A tryptophan, with its broad, flat indole ring, marks one side of a mostly helical site on the target, a DUF7674 domain-containing protein from Pseudoalteromonas luteoviolacea. An 85-residue minibinder faces this site with its second and third helices. All structures and binding effects here are computed predictions, not experimental findings.

Target sequence: MTSNQVVELVVSKCSLIADKWLEHRAFWGDSVAGVYNDINVVAHYLVELYELGQAGDFEAIFDAVESVLVKAEDEVKTLIIVGLFEDIQNIASHKVFSYEPFEKWLGPISRKYWHDIGVFWEQK

Starting binder: MLSREEAERIIAEVREYIEEARRLPDEPENIQPAVYYSEHAVALLDFLEGAGIDTPEVRALRREAEALEERANRLARSFYRRLAQ

Backbone model:
């Protein structure tokens, strides 16, 4: 699995994101936005869905992400952990519910890194 | 077709993104803005190239933007490796 395929994986598990993702791609046309930029956009969609009570696909999304973390190369793991997870935490931390509610959908490897990111930023 | 004025505005945006990325210290809290600015600079340069704009200045800006993107990616990987210890 490559870094470019991480966004496609998440989108494939959630039809509510798929339409928004198509609009994002249409805006960029033939240009490439970059993988961290794309992951940031997906993170915003996920927090918005949670806020609207539309987290029905989150178990499937984060189970797929967990499976990738088991066997992916460091570049892909970096994108998920330092990109996706950190972005969700940053975005959700500005919301009344914060980021802790997302823990219930995380597999064991995801929860480890999710917790380590949180501890790092609290110690700064 | 891209006008001269439009191309000059996009080049100015590229210079701003490069300057913003260059100012960021190599610290974990700067990973997100570093990838944001460097990725956007490269994307705008890709757009200029697709529109047929390939000047010595544009080529120099591309080298700078790609170097900053590589720097941001190395910082992100270094941070991941700290967490993986």
């Amino acid at each position: 699995m490559t870094s470019n395929q991480v966004v496609e994986l998440v989108v494939s598990k959630c039809s509510l994101i798929a339409d928004k993702w198509l609009e994002h791609r249409a805006f960029w046309g033939d240009s490439v936005a970059g993988v961290y930029n794309d992951i940031n956009v997906v993170a915003h969609y996920l927090v918005e869905l949670y806020e609207l009570g539309q987290a029905g696909d989150f178990e499937a999304i984060f189970d797929a992400v967990e499976s990738v973390l088991v066997k992916a190369e460091d570049e892909v793991k970096t994108l998920i952990i330092v990109g996706l997870f950190e972005d969700i935490q940053n975005i959700a931390s500005h919301k009344v519910f914060s980021y802790e509610p997302f823990e219930k959908w995380l597999g064991p490897i995801s929860r480890k890194y999710w917790h380590d990111i949180g501890v790092f930023w609290e110690q700064k | 077709m891209l006008s001269r004025e439009e191309a000059e505005r996009i080049i100015a945006e590229v210079r701003e993104y490069i300057e913003e990325a260059r100012r960021l210290p190599d610290e974990p809290e700067n990973i997100q803005p570093a990838v944001y600015y460097s990725e956007h600079a490269v994307a705008l340069l890709d757009f200029l190239e697709g529109a047929g704009i390939d000047t010595p200045e544009v080529r120099a800006l591309r080298r700078e933007a790609e170097a900053l993107e590589e720097r941001a990616n190395r910082l992100a990987r270094s941070f991941y490796r700290r967490l993986a210890q």

Target residues are always identified as such; all others belong to the binder.

## Mutant 1

Is the Glu39Tyr + Phe79Leu mutant expected to bind less well than the starting design? Yes, much weaker binding is predicted. On helix 2, Glu39 hydrogen-bonds to the backbone of target Val35, Tyr36 and Asn37. Tyrosine loses those bonds, which may be the main cost, since leucine on helix 3 keeps Phe79's contacts with target Val82 and Phe120.

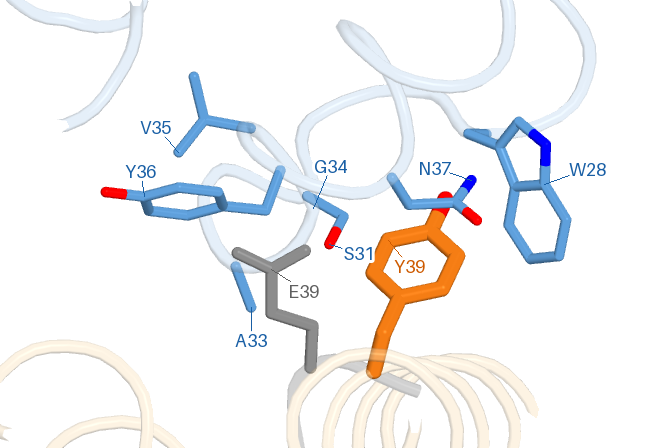
Glu39Tyr near target Gly34, Tyr36 and Asn37, with the old side chain gray, the new one orange and target residues blue. These views use one predicted model apiece and draw its polar contacts as dashes; the text goes by what most predictions agree on, which may be fewer bonds.

## Mutant 2

Can one order Ile31Glu + Arg81Met without worrying about losing binding? No, predicted binding drops sharply. Glutamate on helix 2 still touches target Val82, as isoleucine does, but brings a negative charge near target Glu86. Methionine on helix 3 loses Arg81's salt bridge to target Asp74. Both changes look electrostatically unfavorable.

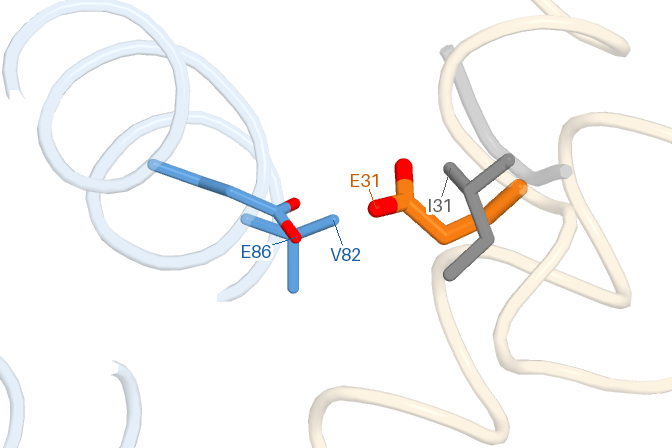
Ile31Glu beside target Val82 and Glu86.

## Mutant 3

Does Glu39Val + Arg81Trp weaken predicted binding? Yes, greatly. The mutant cannot be placed reliably, so its contacts are unknown. Valine's side chain cannot make Glu39's hydrogen bonds, and tryptophan cannot form a salt bridge with target Asp74.

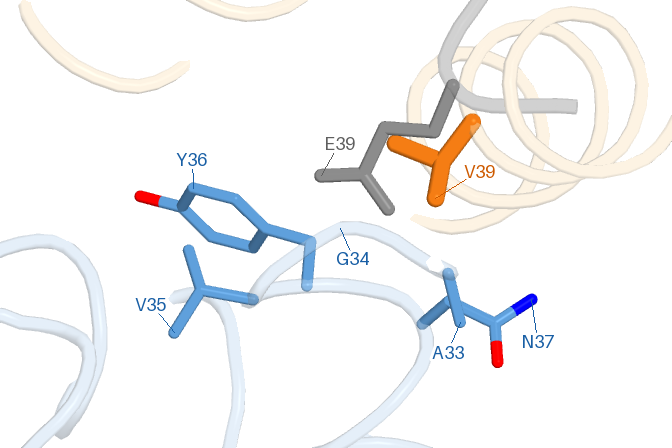
Glu39Val near target Gly34, Val35, Tyr36 and Asn37.

## Mutant 4

Would swapping in Gln32Asn + Arg81Asp improve the design? No, a large setback is predicted. Asparagine on helix 2 keeps Gln32's hydrogen bond to the backbone of target Val82 and adds one to target Asp87. Aspartate is the likelier problem, replacing attraction to target Asp74 with repulsion.

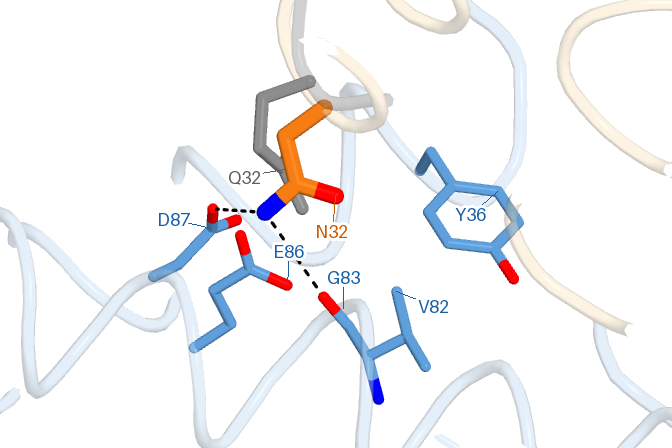
Gln32Asn near target Val82 and Asp87.

## Mutant 5

True or false: Glu39Asp + Tyr80His is expected to make a weaker binder. True, it is predicted to be far weaker. The shorter acid bonds to the backbone of target Gly34 instead of Glu39's partners. Histidine on helix 3 gains a hydrogen bond to target Thr78 but loses tyrosine's packing against target Asp74 and Tyr113. Either replacement could be responsible.

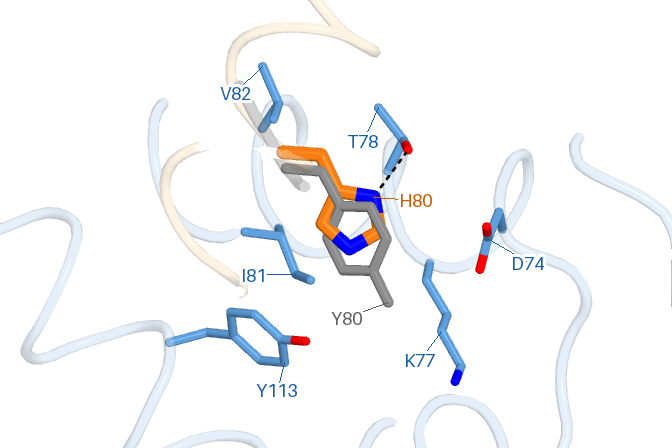
Tyr80His among target Asp74, Lys77, Thr78, Ile81 and Tyr113.

## Mutant 6

Would Glu39Trp + Ala84Ile help or hurt the interaction? It is expected to hurt badly, and no dependable binding arrangement emerges. Tryptophan may crowd the target backbone that Glu39 bonds to, while isoleucine adds bulk where Ala84, on helix 3, meets target Tyr113.

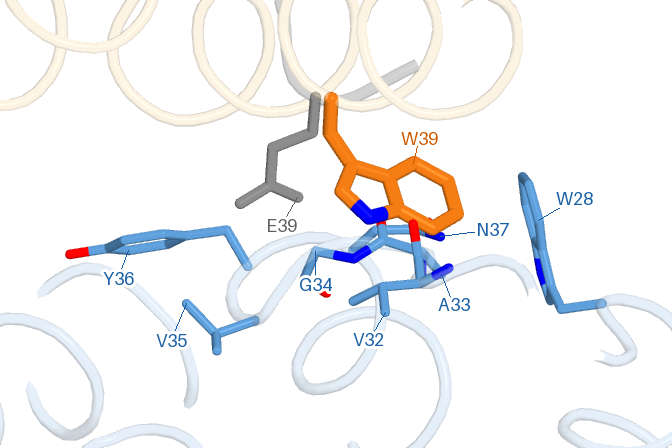
Glu39Trp laid onto the earlier design's pose, near target Trp28, Gly34 and Tyr36.

## Mutant 7

Is the Val35Phe + His40Arg mutant expected to bind less well than the starting design? No, better binding is predicted. On helix 2, phenylalanine keeps valine's contact with target Tyr36 and adds a backbone hydrogen bond to target Asn37. Arginine lies against target Trp28, as histidine does, and also bonds to that asparagine. Aromatic packing and a cation beside an indole could both help. This pair is carried forward.

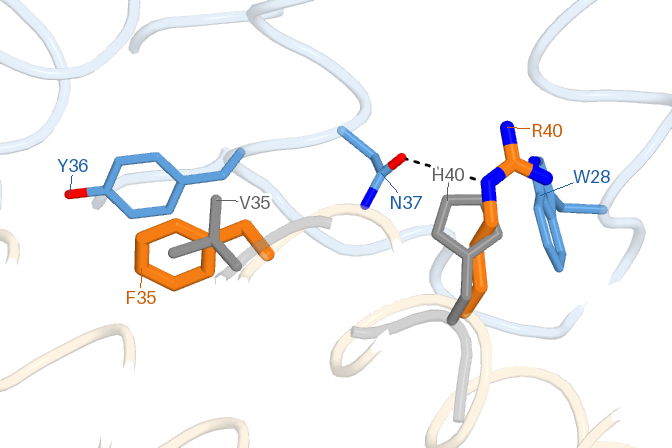
Val35Phe + His40Arg beside target Trp28, Tyr36 and Asn37.

## Mutant 8

Can one order Tyr36Val + Arg40Ile without risking binding? No, predicted binding drops below that of the best design so far. Position 36 on helix 2 only grazes the target with either side chain. Isoleucine still meets target Trp28, but the bonds from Arg40, Phe35 and Glu39 to target Asn37 thin out, suggesting that packing alone is not enough.

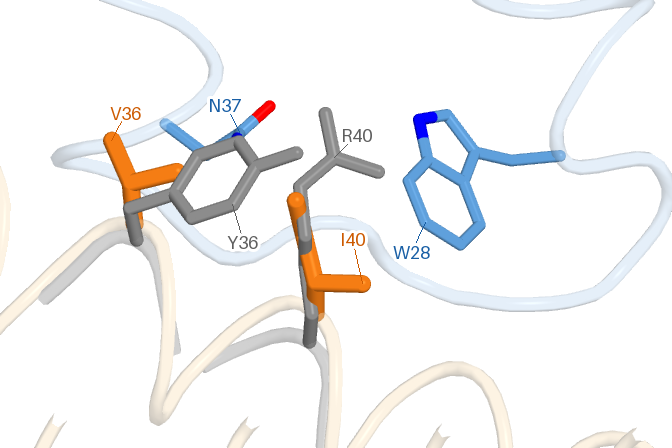
Tyr36Val + Arg40Ile near target Trp28 and Asn37.

## Mutant 9

Does Gln32His + Arg82Lys weaken predicted binding? No, it looks about the same, and neither replacement is kept. In this design Gln32 only brushes target Asn40 and Asp87, and Arg82 on helix 3 hardly reaches target Phe120. Histidine stays marginal and lysine finds no lasting partner, so little seems at stake.

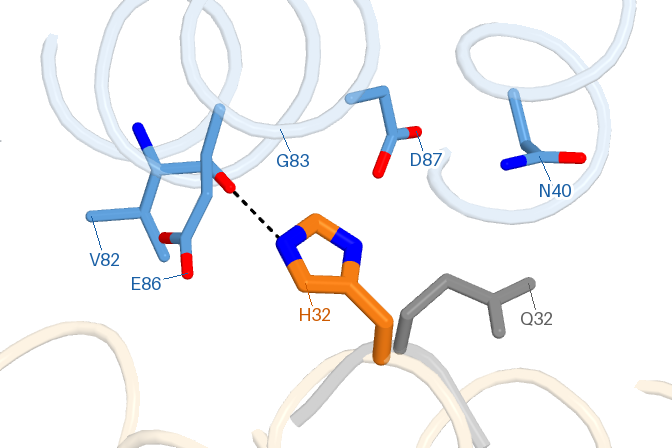
Gln32His near target Asn40 and Asp87.

## Mutant 10

Would swapping the best design so far for Glu29Tyr + Leu83Trp be an improvement? No, the prediction is a major setback, with no trustworthy placement. Glu29 on helix 2 rests against target Trp121, and Leu83 on helix 3 against target Tyr113 and Asp116. Larger rings may not fit these spots.

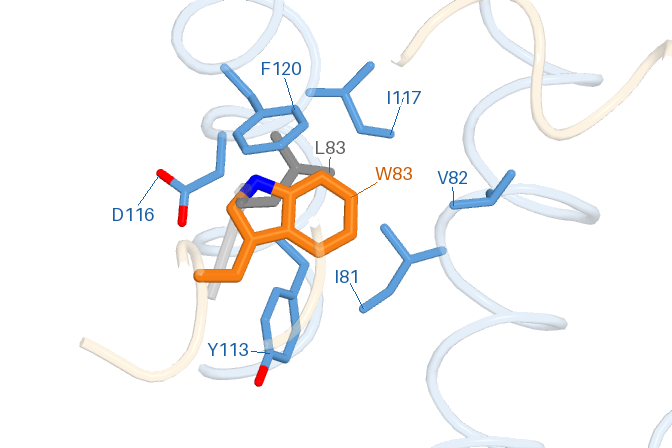
Leu83Trp near target Tyr113, Asp116, Ile117 and Phe120.

## Mutant 11

True or false: Phe35Tyr + Glu39Asp is expected to make a weaker binder. True, according to the prediction. Tyrosine still packs against target Tyr36 but loses the backbone bond to target Asn37. Aspartate bonds to that asparagine yet, perhaps for lack of reach, gives up all of Glu39's bonds to the target backbone.

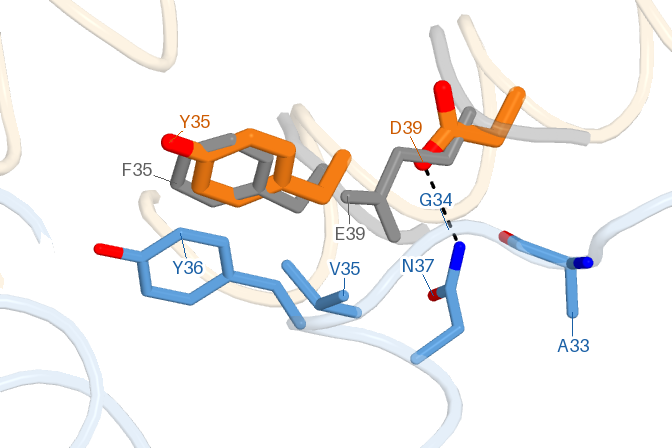
Phe35Tyr + Glu39Asp near target Val35, Tyr36 and Asn37.

## Mutant 12

Would Arg40Met + Leu83Lys help or hurt? It is predicted to hurt severely, leaving the binder's position uncertain. Methionine lacks the groups with which Arg40 bonds to target Asn37, and lysine puts a charge where leucine supplies hydrophobic packing against target Tyr113.

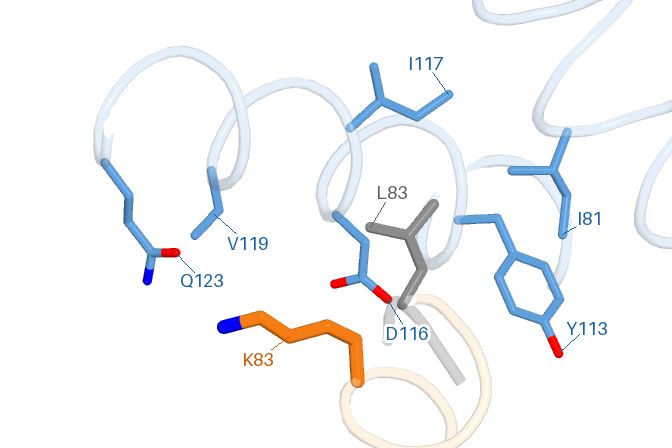
Leu83Lys near target Tyr113, Asp116 and Ile117.

## Mutant 13

Is the Glu39Asn + Tyr80His mutant expected to bind less well than the best design so far? No, stronger binding is predicted, and both replacements are kept. Asparagine gives up Glu39's bonds to the target backbone, but keeps a hydrogen bond to target Asn37 and packs against target Trp28. Histidine trades tyrosine's bond to target Asp74 for one to target Thr78. Nearby, Gln32 gains a bond to target Asn37, and the binder's Tyr36 meets target Phe27.

Evidently Glu39's backbone bonds are dispensable in this setting. Tyr80His also appears in mutant 5, so the neutral amide may be the difference, although positions 35 and 40 differ too.

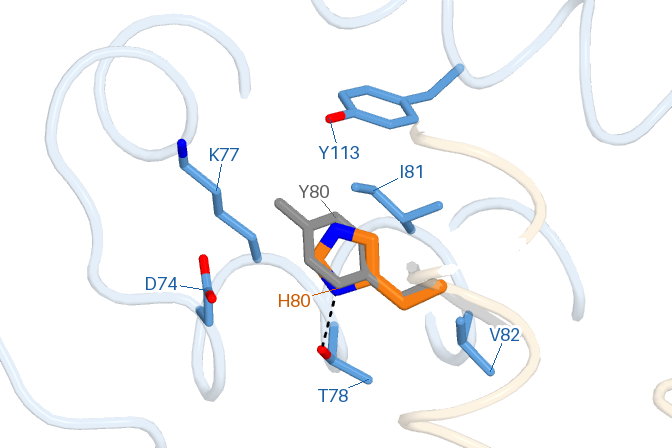
Tyr80His beside target Asp74, Lys77, Thr78 and Ile81.

## Mutant 14

Can one order Ala43His + Ala76Glu without fear of losing binding? No, a steep drop is expected, and no convincing complex forms in the prediction. Ala43 on helix 2 touches target Trp28, while Ala76 on helix 3 skims target Tyr36, Thr78 and Val82. Larger polar side chains may lack room here.

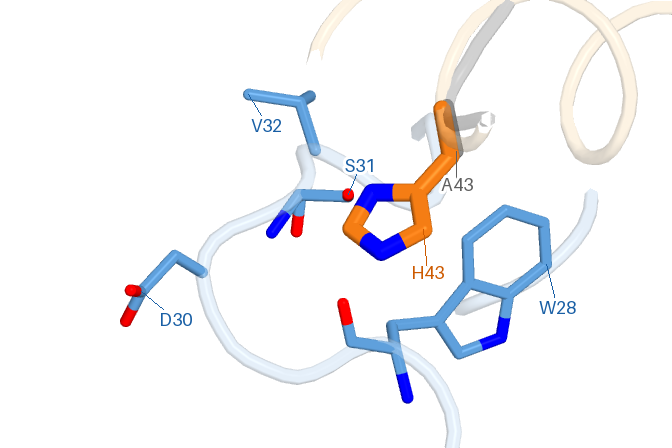
Ala43His laid onto the earlier design's pose, near target Trp28 and Ser31.

## Mutant 15

Does Asn39Asp + Arg40Gln weaken predicted binding? Yes, by a wide margin. Aspartate touches target Ala33 instead of target Trp28 and Asn37, and glutamine loses arginine's packing against target Phe27 and Trp28. Releasing this aromatic patch probably costs much, though the replacements cannot be judged separately.

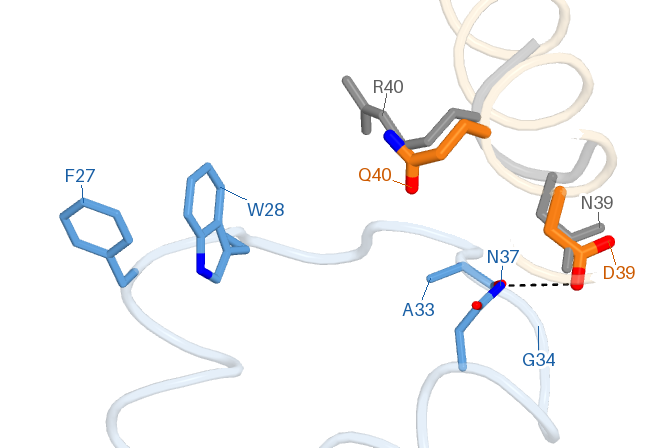
Asn39Asp + Arg40Gln near target Phe27, Trp28, Ala33 and Asn37.

## Mutant 16

Would switching to Glu29Leu + Tyr36Asn improve on the best design so far? No, a large setback is predicted. Leucine preserves the contact with target Trp121, but asparagine loses tyrosine's packing against target Phe27 and Trp28. Asn39 and Arg40 also shed contacts there, suggesting that the binder's Tyr36 now supports the whole cluster.

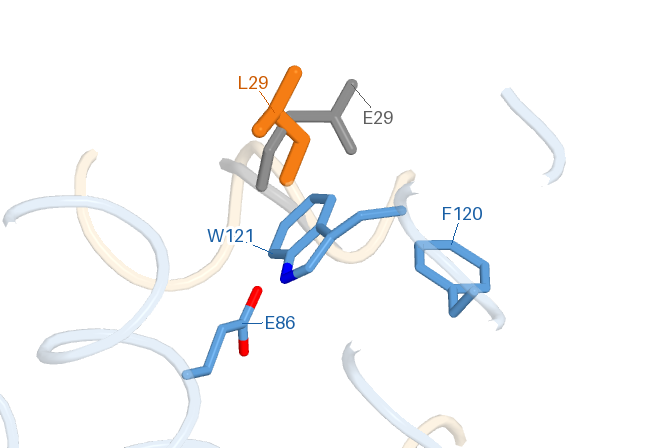
Glu29Leu near target Phe120 and Trp121.

## Mutant 17

True or false: Ile31Gln + Arg40Val is expected to make a weaker binder. True, predicted binding is far weaker, with no reliable fit to inspect. Glutamine puts a polar group where isoleucine meets target Val82, and valine is probably too short to cover target Phe27 and Trp28 as arginine does.

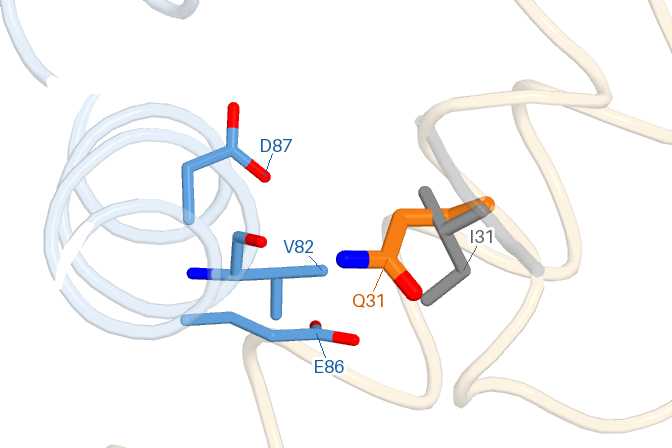
Ile31Gln laid onto the earlier design's pose, near target Val82 and Glu86.

## What the target wants

The best design overall is mutant 13, carrying Val35Phe + Glu39Asn + His40Arg + Tyr80His. It is predicted to bind far better than the starting design, with a confidently modelled interface.

Final binder: MLSREEAERIIAEVREYIEEARRLPDEPENIQPAFYYSNRAVALLDFLEGAGIDTPEVRALRREAEALEERANRLARSFHRRLAQ

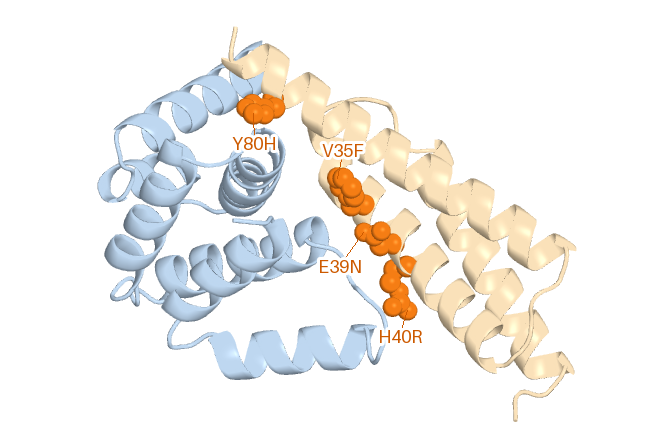
The final complex, with the target pale blue, the binder pale orange and side chains that differ from the start as orange spheres.

On helix 2, the predictions favor covering target Phe27 and Trp28 with an aromatic ring at position 36, a long arginine at 40 and a small alanine at 43. They favor neutral amides at 32 and 39 bonding to target Asn37, and phenylalanine at 35 against target Tyr36. Pro28 and Glu29 rest on target Phe120 and Trp121, respectively.

Hydrophobic Ile31 and Phe79 suit target Val82. Further along helix 3, His80 bonds to target Thr78, while Leu83 packs against target Asp116 and Ile117 and bonds through its backbone to target Lys112.

The predictions argue against acids near target Asp74 or Glu86, against aspartate, valine or large rings at 39, and against replacing Arg40, Arg81 or Leu83 or enlarging Ala43. Because every mutant pairs two replacements, each single-position preference remains an inference.